# Fitting an antibody to a charged face of glutaredoxin

A surface rich in lysine, arginine and glutamate is comfortable in water. To bind it, an antibody has to displace that water and offer something in return, with positive and negative charges lying only a few residues apart. That is the problem posed by this patch of helix and loop on a bacterial glutaredoxin.

The target sequence: MLKIEIYTKKTCPYCHQAKDFLNKKGVAFQEISIDNSKIKRQEMIERAGSKTVPQIFINDKPIGGYDDLLSLDNQKKLNTFGL

The starting antibody Fv: VH: EVQLVESGGGLVQPGGSLRLSCAASGFTFSDSEMNWVRQAPGKGLEWVGEIYDKADSYTTHYAESVKGRFTISRDDSKNSLYLQMNSLKTEDTAVYYCARLILYKFLSPNPKDWQSPWGQGTTVTVSS VL: DIVMTQTPLSLSVTPGQPASISCKSSQSLVTYMGRITLNWVLQKPGQSPQRLIYEASKRDSGVPDRFSGSGSGTDFTLKISRVEAEDVGVYYCMQLYDDPTFGQGTKLEIK

Predicted structure:
């Protein structure tokens, strides 16, 4: 089973683009908003090693942000993560 | 050298206002969450509030005891943190510290960004 | 708010003897990744606070190895193996799991 999580904020253009990308791939994902949760923000920082959104995880492996997702797709390496 | 220096403390009457400043140097201030902590005479430490960096839209959080009366702001171009205190009460009498409170080593490769500095404090006295 | 409870509130120690300070939190301070969000802070007389221990057990830079922290979950201990005169001050535990809160402080004195 493929587990995809994305940490987001409401005022985040790259977050919208990352979600659009995943929707176009036809995959389900869990969106985790950090807008009003210090605990979820801290969780993202620990898992990703970064304060920025979006942060994308596939089967608990950190992918990075939207640019990293695109880079993997362009290198034809997303299938190694099950996409 | 990592430093935080507070200023702007003084004597003010109840209901008055005061603005504190904190000058930061020696670390990446613009990437740092910053805090105000106070200590009433003869008492322990009490967190006042925090402000996040630009990546989090400078979001602020406040202790319930000051919410609605105190406002934290920052100017990254001046490496400065501010505390605007309005509607002051006698129970706000304290030494006010600016501090960087962090859980872990900072994500930066720069070891100076791993420190959790406190300033020397500035005294606010609210008295009739 | 997470309540932090320290015992004792005051401690008088002969130089060279050990000291131990307990801190209990009203809820677990362990994060999603298993990190412990408990710091120890020392305020020496006439000085501002300074971090001593982070993540319950890790000494900050320049902190002598006679200081050791332990614990997880809700129960934490700071130990000083051989108290020296420079160790006088007030010790606070502080949690950073949520909005920071401090213990009441433990005043360490030399007798």
């Amino acid at each position: 089973m493929l587990k995809i999580e994305i940490y987001t904020k409401k005022t985040c253009p790259y977050c919208h683009q990352a979600k659009d990308f995943l929707n176009k791939k036809g995959v389900a994902f869990q969106e985790i908003s950090i807008d009003n949760s210090k605990i979820k923000r801290q969780e993202m920082i620990e898992r990703a090693g970064s304060k920025t959104v979006p942060q994308i995880f596939i089967n608990d492996k950190p992918i990075g942000g939207y640019d990293d997702l695109l880079s993997l797709d362009n290198q034809k390496k997303l299938n190694t993560f099950g996409l | 050298e990592v430093q935080l220096v507070e200023s702007g403390g003084g004597l003010v009457q109840p209901g008055g206002s005061l603005r504190l400043s904190c000058a930061a140097s020696g670390f990446t201030f613009s990437d740092s969450e910053m805090n105000w902590v106070r200590q009433a005479p003869g008492k322990g430490l009490e967190w006042v509030g925090e402000i996040y960096d630009k990546a989090d839209s400078y979001t602020t959080h406040y202790a319930e005891s000051v919410k609605g009366r105190f406002t934290i702001s920052r100017d990254d171009s001046k490496n400065s943190l501010y505390l605007q205190m309005n509607s002051l009460k006698t129970e706000d009498t304290a030494v006010y510290y600016c501090a960087r409170l962090i859980l872990y080593k900072f994500l930066s490769p720069n070891p100076k960004d791993w420190q959790s500095p406190w300033g020397q404090g500035t005294t606010v006295t609210v008295s009739s | 708010d997470i309540v932090m409870t320290q015992t004792p509130l005051s401690l008088s120690v002969t130089p060279g003897q050990p000291a131990s300070i307990s801190c209990k939190s009203s809820q677990s301070l362990v994060t999603y990744m298993g990190r412990i969000t408990l710091n120890w802070v020392l305020q020496k007389p006439g000085q501002s606070p300074q971090r001593l221990i982070y993540e319950a057990s890790k000494r900050d830079s320049g902190v002598p190895d006679r200081f050791s922290g332990s614990g997880s979950g809700t129960d934490f201990t700071l130990k000083i193996s051989r108290v020296e005169a420079e160790d006088v001050g007030v010790y606070y535990c502080m949690q950073l799991y949520d909005d920071p809160t401090f213990g009441q402080g433990t005043k360490l004195e030399i007798k």

Every structure and every effect on binding described here comes from computation, with nothing measured at the bench. Antibody residues carry a VH or VL prefix, and the rest belong to the target. Numbering runs sequentially along each chain, without an antibody scheme. Each mutant is built from, and compared with, the best design so far, called the baseline.

## The first CDR of each chain

VH E33, in CDR-H1, forms a salt bridge with R41 on the target's helix. Does VH E33Y confer improved recognition? No, predicted recognition is far worse, and the mutant cannot be placed reliably on the target. The likely cause is that tyrosine removes the countercharge to R41 while adding bulk.

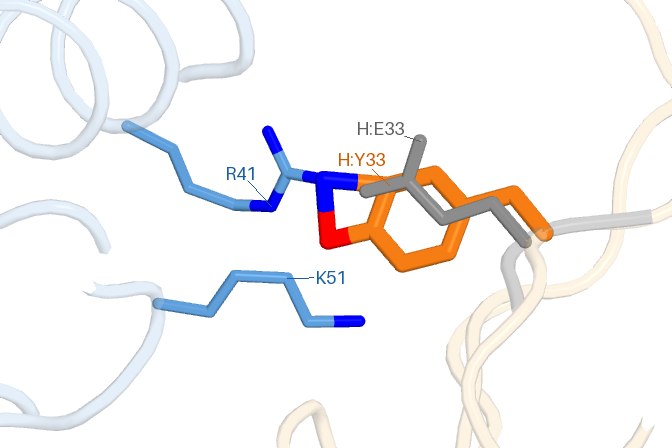
VH E33Y beside R41 and K51, with the old side chain in gray, the new one in orange and target residues in blue. These views use one predicted model apiece and draw its polar contacts as dashes; the text counts only contacts that most of the models share.

Nearby, VH D31 hydrogen bonds to K51 through its backbone. Would VH D31K be a step backward? No, it is a predicted step forward, and it becomes the baseline. The backbone bond survives the charge reversal. Elsewhere, VL R35 gains a salt bridge to E46, and VL M33 loses contact with R47. The benefit may be indirect, since the substituted residue's own contacts do not explain it.

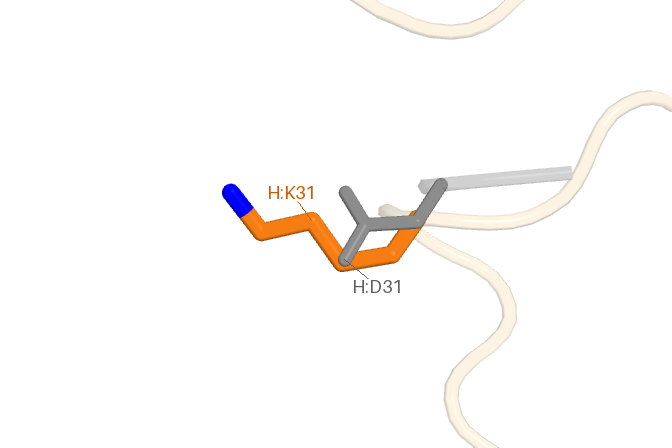
VH D31K, with no target residue close enough to be drawn.

VL R35, in CDR-L1, now pairs with E46. Would VL R35K bind better or worse than the baseline? Neither: predicted binding is about the same, and arginine stays. Lysine hardly reaches E46, which suggests that this particular salt bridge contributes little.

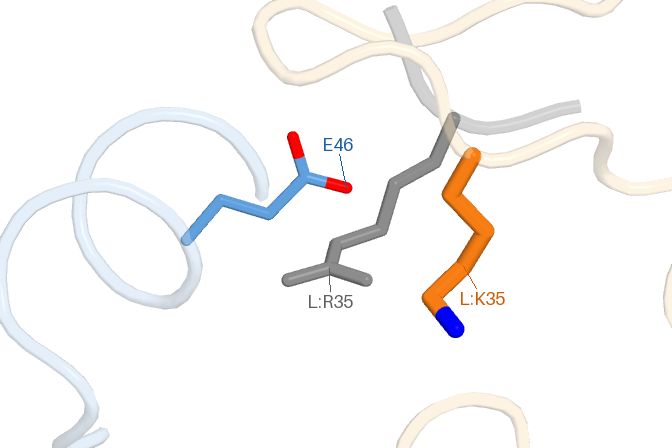
VL R35K next to target E46.

Back at VH E33 and its salt bridge to R41, does VH E33I improve recognition? No, computed recognition falls sharply, and no dependable bound structure emerges. Isoleucine and tyrosine differ greatly in shape but are both uncharged, so the missing carboxylate is the simplest explanation for both results.

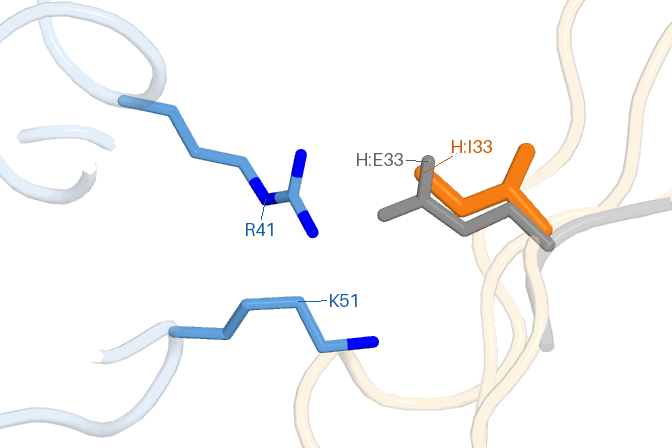
VH E33I laid onto the baseline's pose, with R41 and K51.

## CDR-H2 and the target's basic residues

VH D56 makes salt bridges to K9 and R41. Would VH D56K set the binder back? Yes, predicted binding becomes much worse, and the antibody's position on the target is uncertain. Lysine presumably replaces attraction to these basic residues with repulsion.

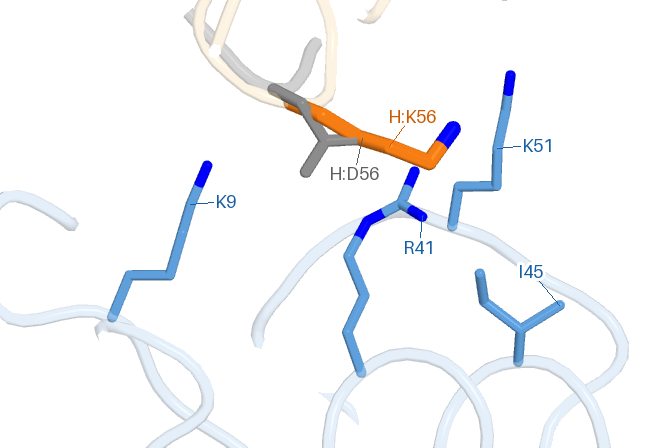
VH D56K laid onto the baseline's pose, with K9, R41, I45 and K51.

VH Y52 rests against R41. Would VH Y52A bind better or worse than the baseline? Far worse, according to the prediction, which yields no convincing complex. An aromatic ring offers arginine a broad surface to lie against, and alanine's methyl group is probably too small to replace it.

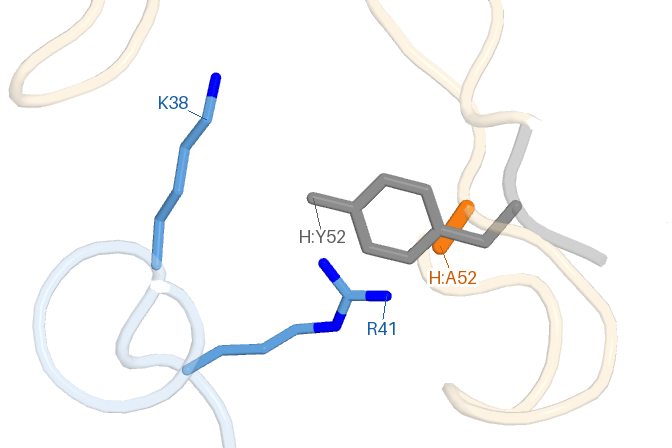
VH Y52A with target K38 and R41.

## Around the end of the target's helix

VL M33, in CDR-L1, lies against E46 and hydrogen bonds to it through its own backbone. Does VL M33R improve recognition? No, predicted recognition is essentially unaffected, so methionine stays. Arginine keeps those contacts and adds a hydrogen bond to the backbone of E46, perhaps gaining no more than it costs to displace water and restrain a long side chain.

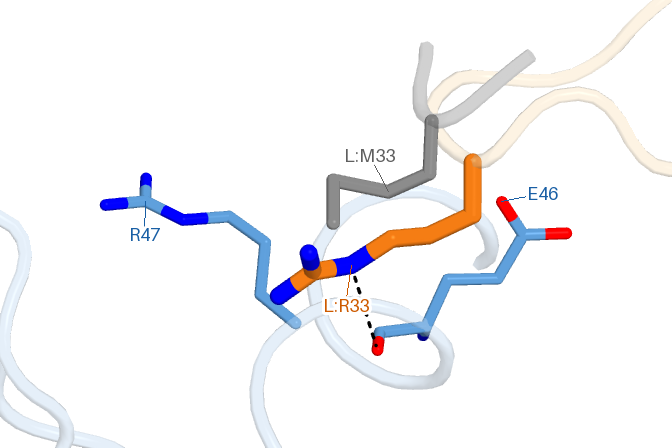
VL M33R beside E46 and R47.

In CDR-H3, VH F106 covers I45 and G49. Would VH F106R be a step backward? Yes, a large one in the model, with no trustworthy binding arrangement. Isoleucine and glycine offer no countercharge, so this spot probably suits a nonpolar ring much better than a guanidinium group.

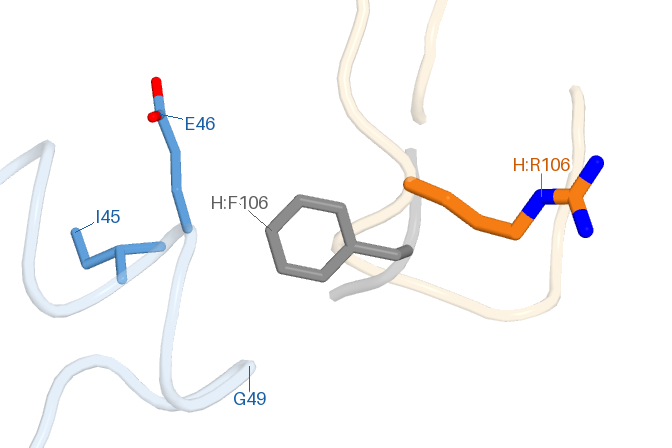
VH F106R with I45, E46 and G49.

## The target's loops and helix flank

VH A55, in CDR-H2, makes a backbone hydrogen bond to K9. Would VH A55I bind better or worse than the baseline? It is predicted to bind better, and the substitution is carried forward. Isoleucine retains the bond to K9 and settles against K51 and T52, although VH K31 loses its bond to K51. The gain plausibly comes from burying nonpolar surface, which both lysine and threonine have despite their polar groups.

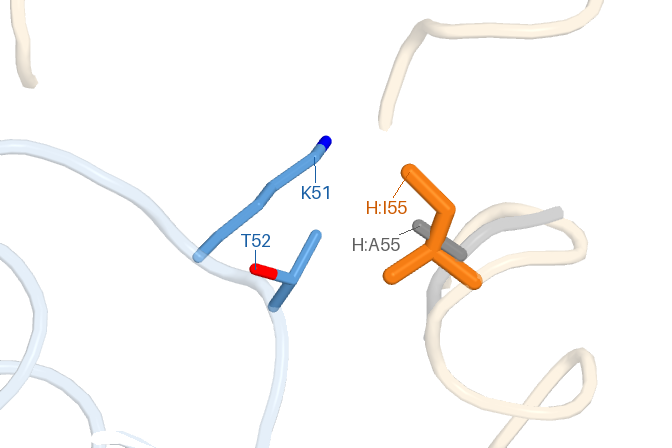
VH A55I next to K51 and T52.

VL T37, in CDR-L1, has no consistent contact with the target. Does VL T37R confer improved recognition? Yes, predicted recognition improves, giving a new baseline. Arginine forms a hydrogen bond with Q42 and a salt bridge with E46, and VH K31 regains its bond to K51. Meanwhile, VH Y104 gives up its hydrogen bond and packing with E46, and VH L107 leaves I45. Arginine's reach and charge appear to outweigh those losses.

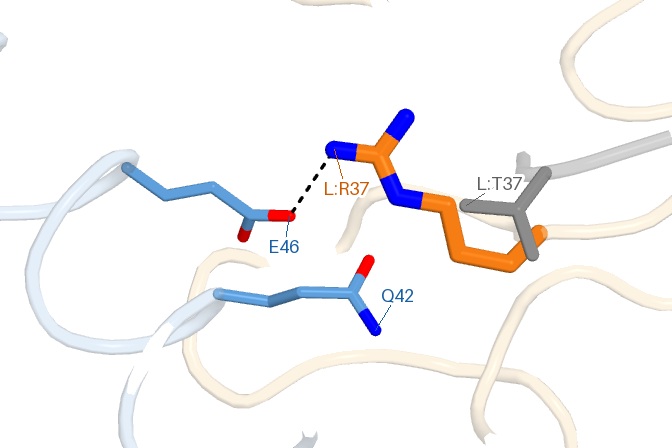
VL T37R with target Q42 and E46.

VH D56 still pairs with K9 and R41, and also presses against R41. Would VH D56Y be a step backward? Yes, modelled binding worsens. Tyrosine touches I34, R41 and K51, and hydrogen bonds to R41 and the backbone of K51, while VH L107 picks up S50. But the salt bridges are gone, and VH I55 loses its contacts with K9 and T52. Together with the lysine mutant, this suggests that negative charge matters more here than extra packing.

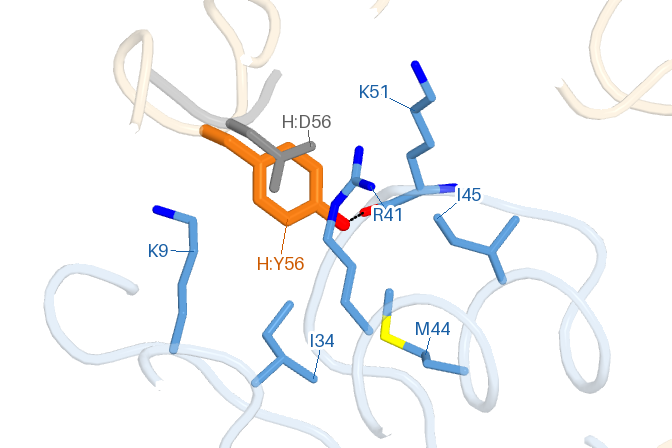
VH D56Y among K9, I34, R41, M44, I45 and K51.

## CDR-H3 and CDR-L3 along the helix

VH Y104 now sits against I45. Would VH Y104L bind better or worse than the baseline? Its predicted binding is far worse. Leucine only grazes I45, and although VH L107 regains contact there, VL Y97 loses its backbone hydrogen bond to Q42. A shorter, branched side chain probably cannot fill the space occupied by a flat ring.

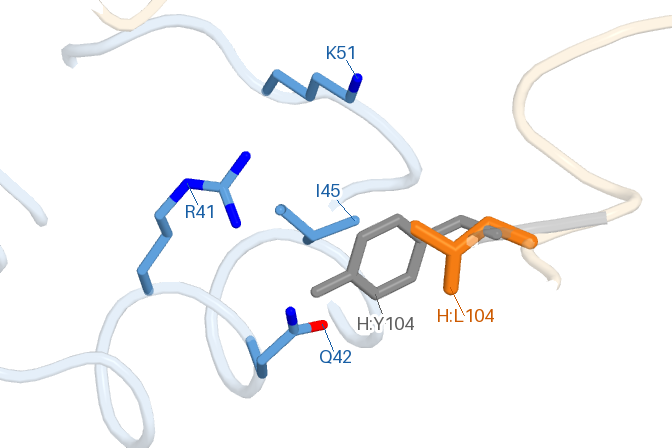
VH Y104L with R41, Q42, I45 and K51.

VL D98, in CDR-L3, makes only glancing contact with K38, I39 and Q42. Does VL D98V improve recognition? No, the computed result is about the same, and aspartate stays. Valine does nestle against I39, but that contact may be too modest to matter, or may be offset by losing a negative charge near K38.

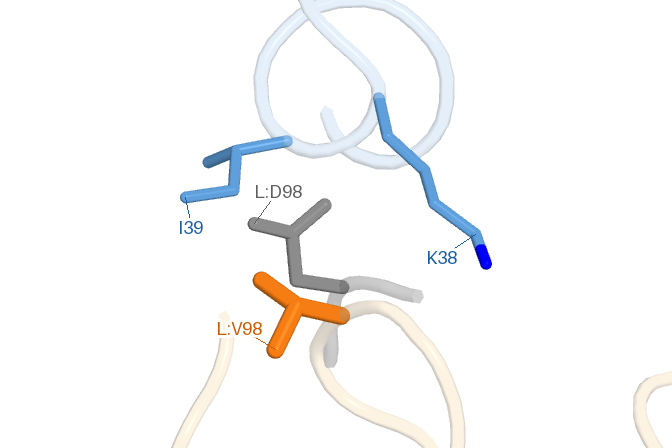
VL D98V beside K38 and I39.

Returning to VH Y104 and its contact with I45, would VH Y104F be a step backward? No, the prediction is more like standing still, and tyrosine is retained. Phenylalanine lies against both Q42 and I45. Set beside the leucine mutant, this implies that the ring matters, while the hydroxyl is dispensable in this baseline.

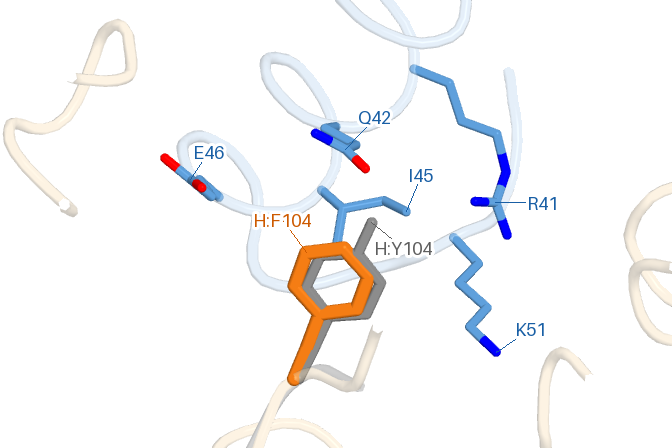
VH Y104F with R41, Q42, I45, E46 and K51.

VL L96 uses its backbone to hydrogen bond to Q42. Would VL L96N bind better or worse than the baseline? Neither, as predicted binding is similar, and leucine stays. With asparagine, the bond gives way to a faint contact, so it is probably not a major anchor.

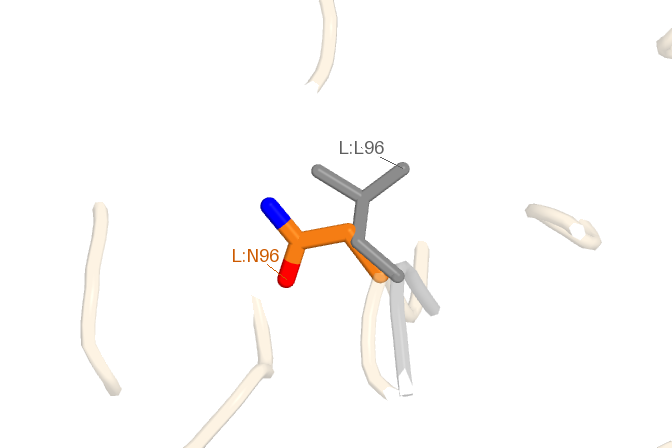
VL L96N, with no target residue near enough to be drawn.

## CDR-H2 against the target's loops

VH I55 contacts K51 and T52 and makes a backbone hydrogen bond to K9. Does VH I55Q confer improved recognition? No, predicted recognition worsens, and isoleucine stays. Glutamine preserves the contacts with K9 and T52 but no longer packs against K51. Alanine also lacks that contact, supporting the idea that isoleucine helps by covering the lysine's hydrocarbon stretch.

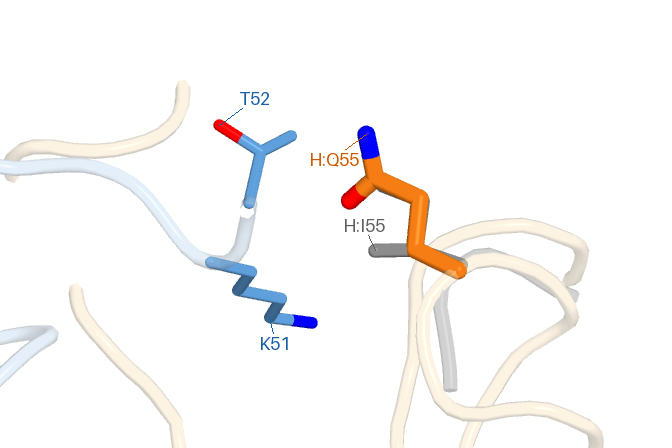
VH I55Q next to K51 and T52.

## The interface as a whole

The best design combines VH D31K, VH A55I and VL T37R, and is predicted to bind far better than the starting antibody.

Its sequence: VH: EVQLVESGGGLVQPGGSLRLSCAASGFTFSKSEMNWVRQAPGKGLEWVGEIYDKIDSYTTHYAESVKGRFTISRDDSKNSLYLQMNSLKTEDTAVYYCARLILYKFLSPNPKDWQSPWGQGTTVTVSS VL: DIVMTQTPLSLSVTPGQPASISCKSSQSLVTYMGRIRLNWVLQKPGQSPQRLIYEASKRDSGVPDRFSGSGSGTDFTLKISRVEAEDVGVYYCMQLYDDPTFGQGTKLEIK

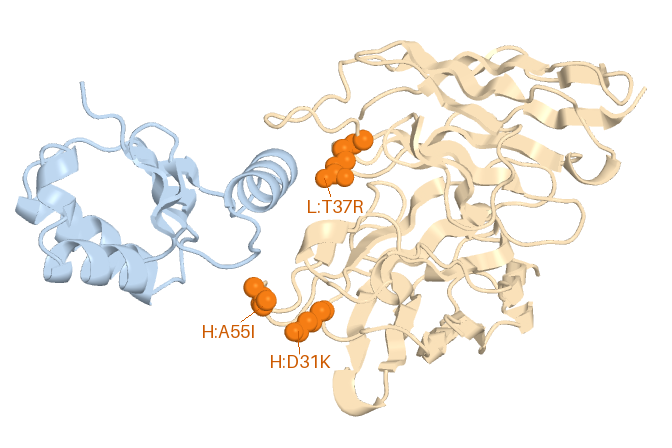
The whole final complex, with the target in pale blue, the binder in pale orange and side chains that differ from the start as orange spheres.

The predictions favor acidic side chains facing the target's basic cluster: VH E33 for R41 and K51, and VH D56 for K9 and R41. In the final model, VH D53 also pairs with K51, and VH E50 and VL D99 with K38, though no mutant tests their importance. For E46 and Q42, the favored partner is a long, positive side chain, as in VL R37.

Alongside these charges, the predictions favor aromatic rings: VH Y52 against R41, tyrosine or phenylalanine at VH 104 against I45, and VH F106 over I45 and G49. They prefer hydrophobic isoleucine at VH 55 and, for less clear reasons, lysine over aspartate at VH 31. The substitutions tried at VL 33, 35, 96 and 98 make little difference.

What the predictions argue against is removing or reversing the negative charges around R41, trading those rings for small, branched or charged side chains, and assuming that an extra contact will pay for a lost countercharge.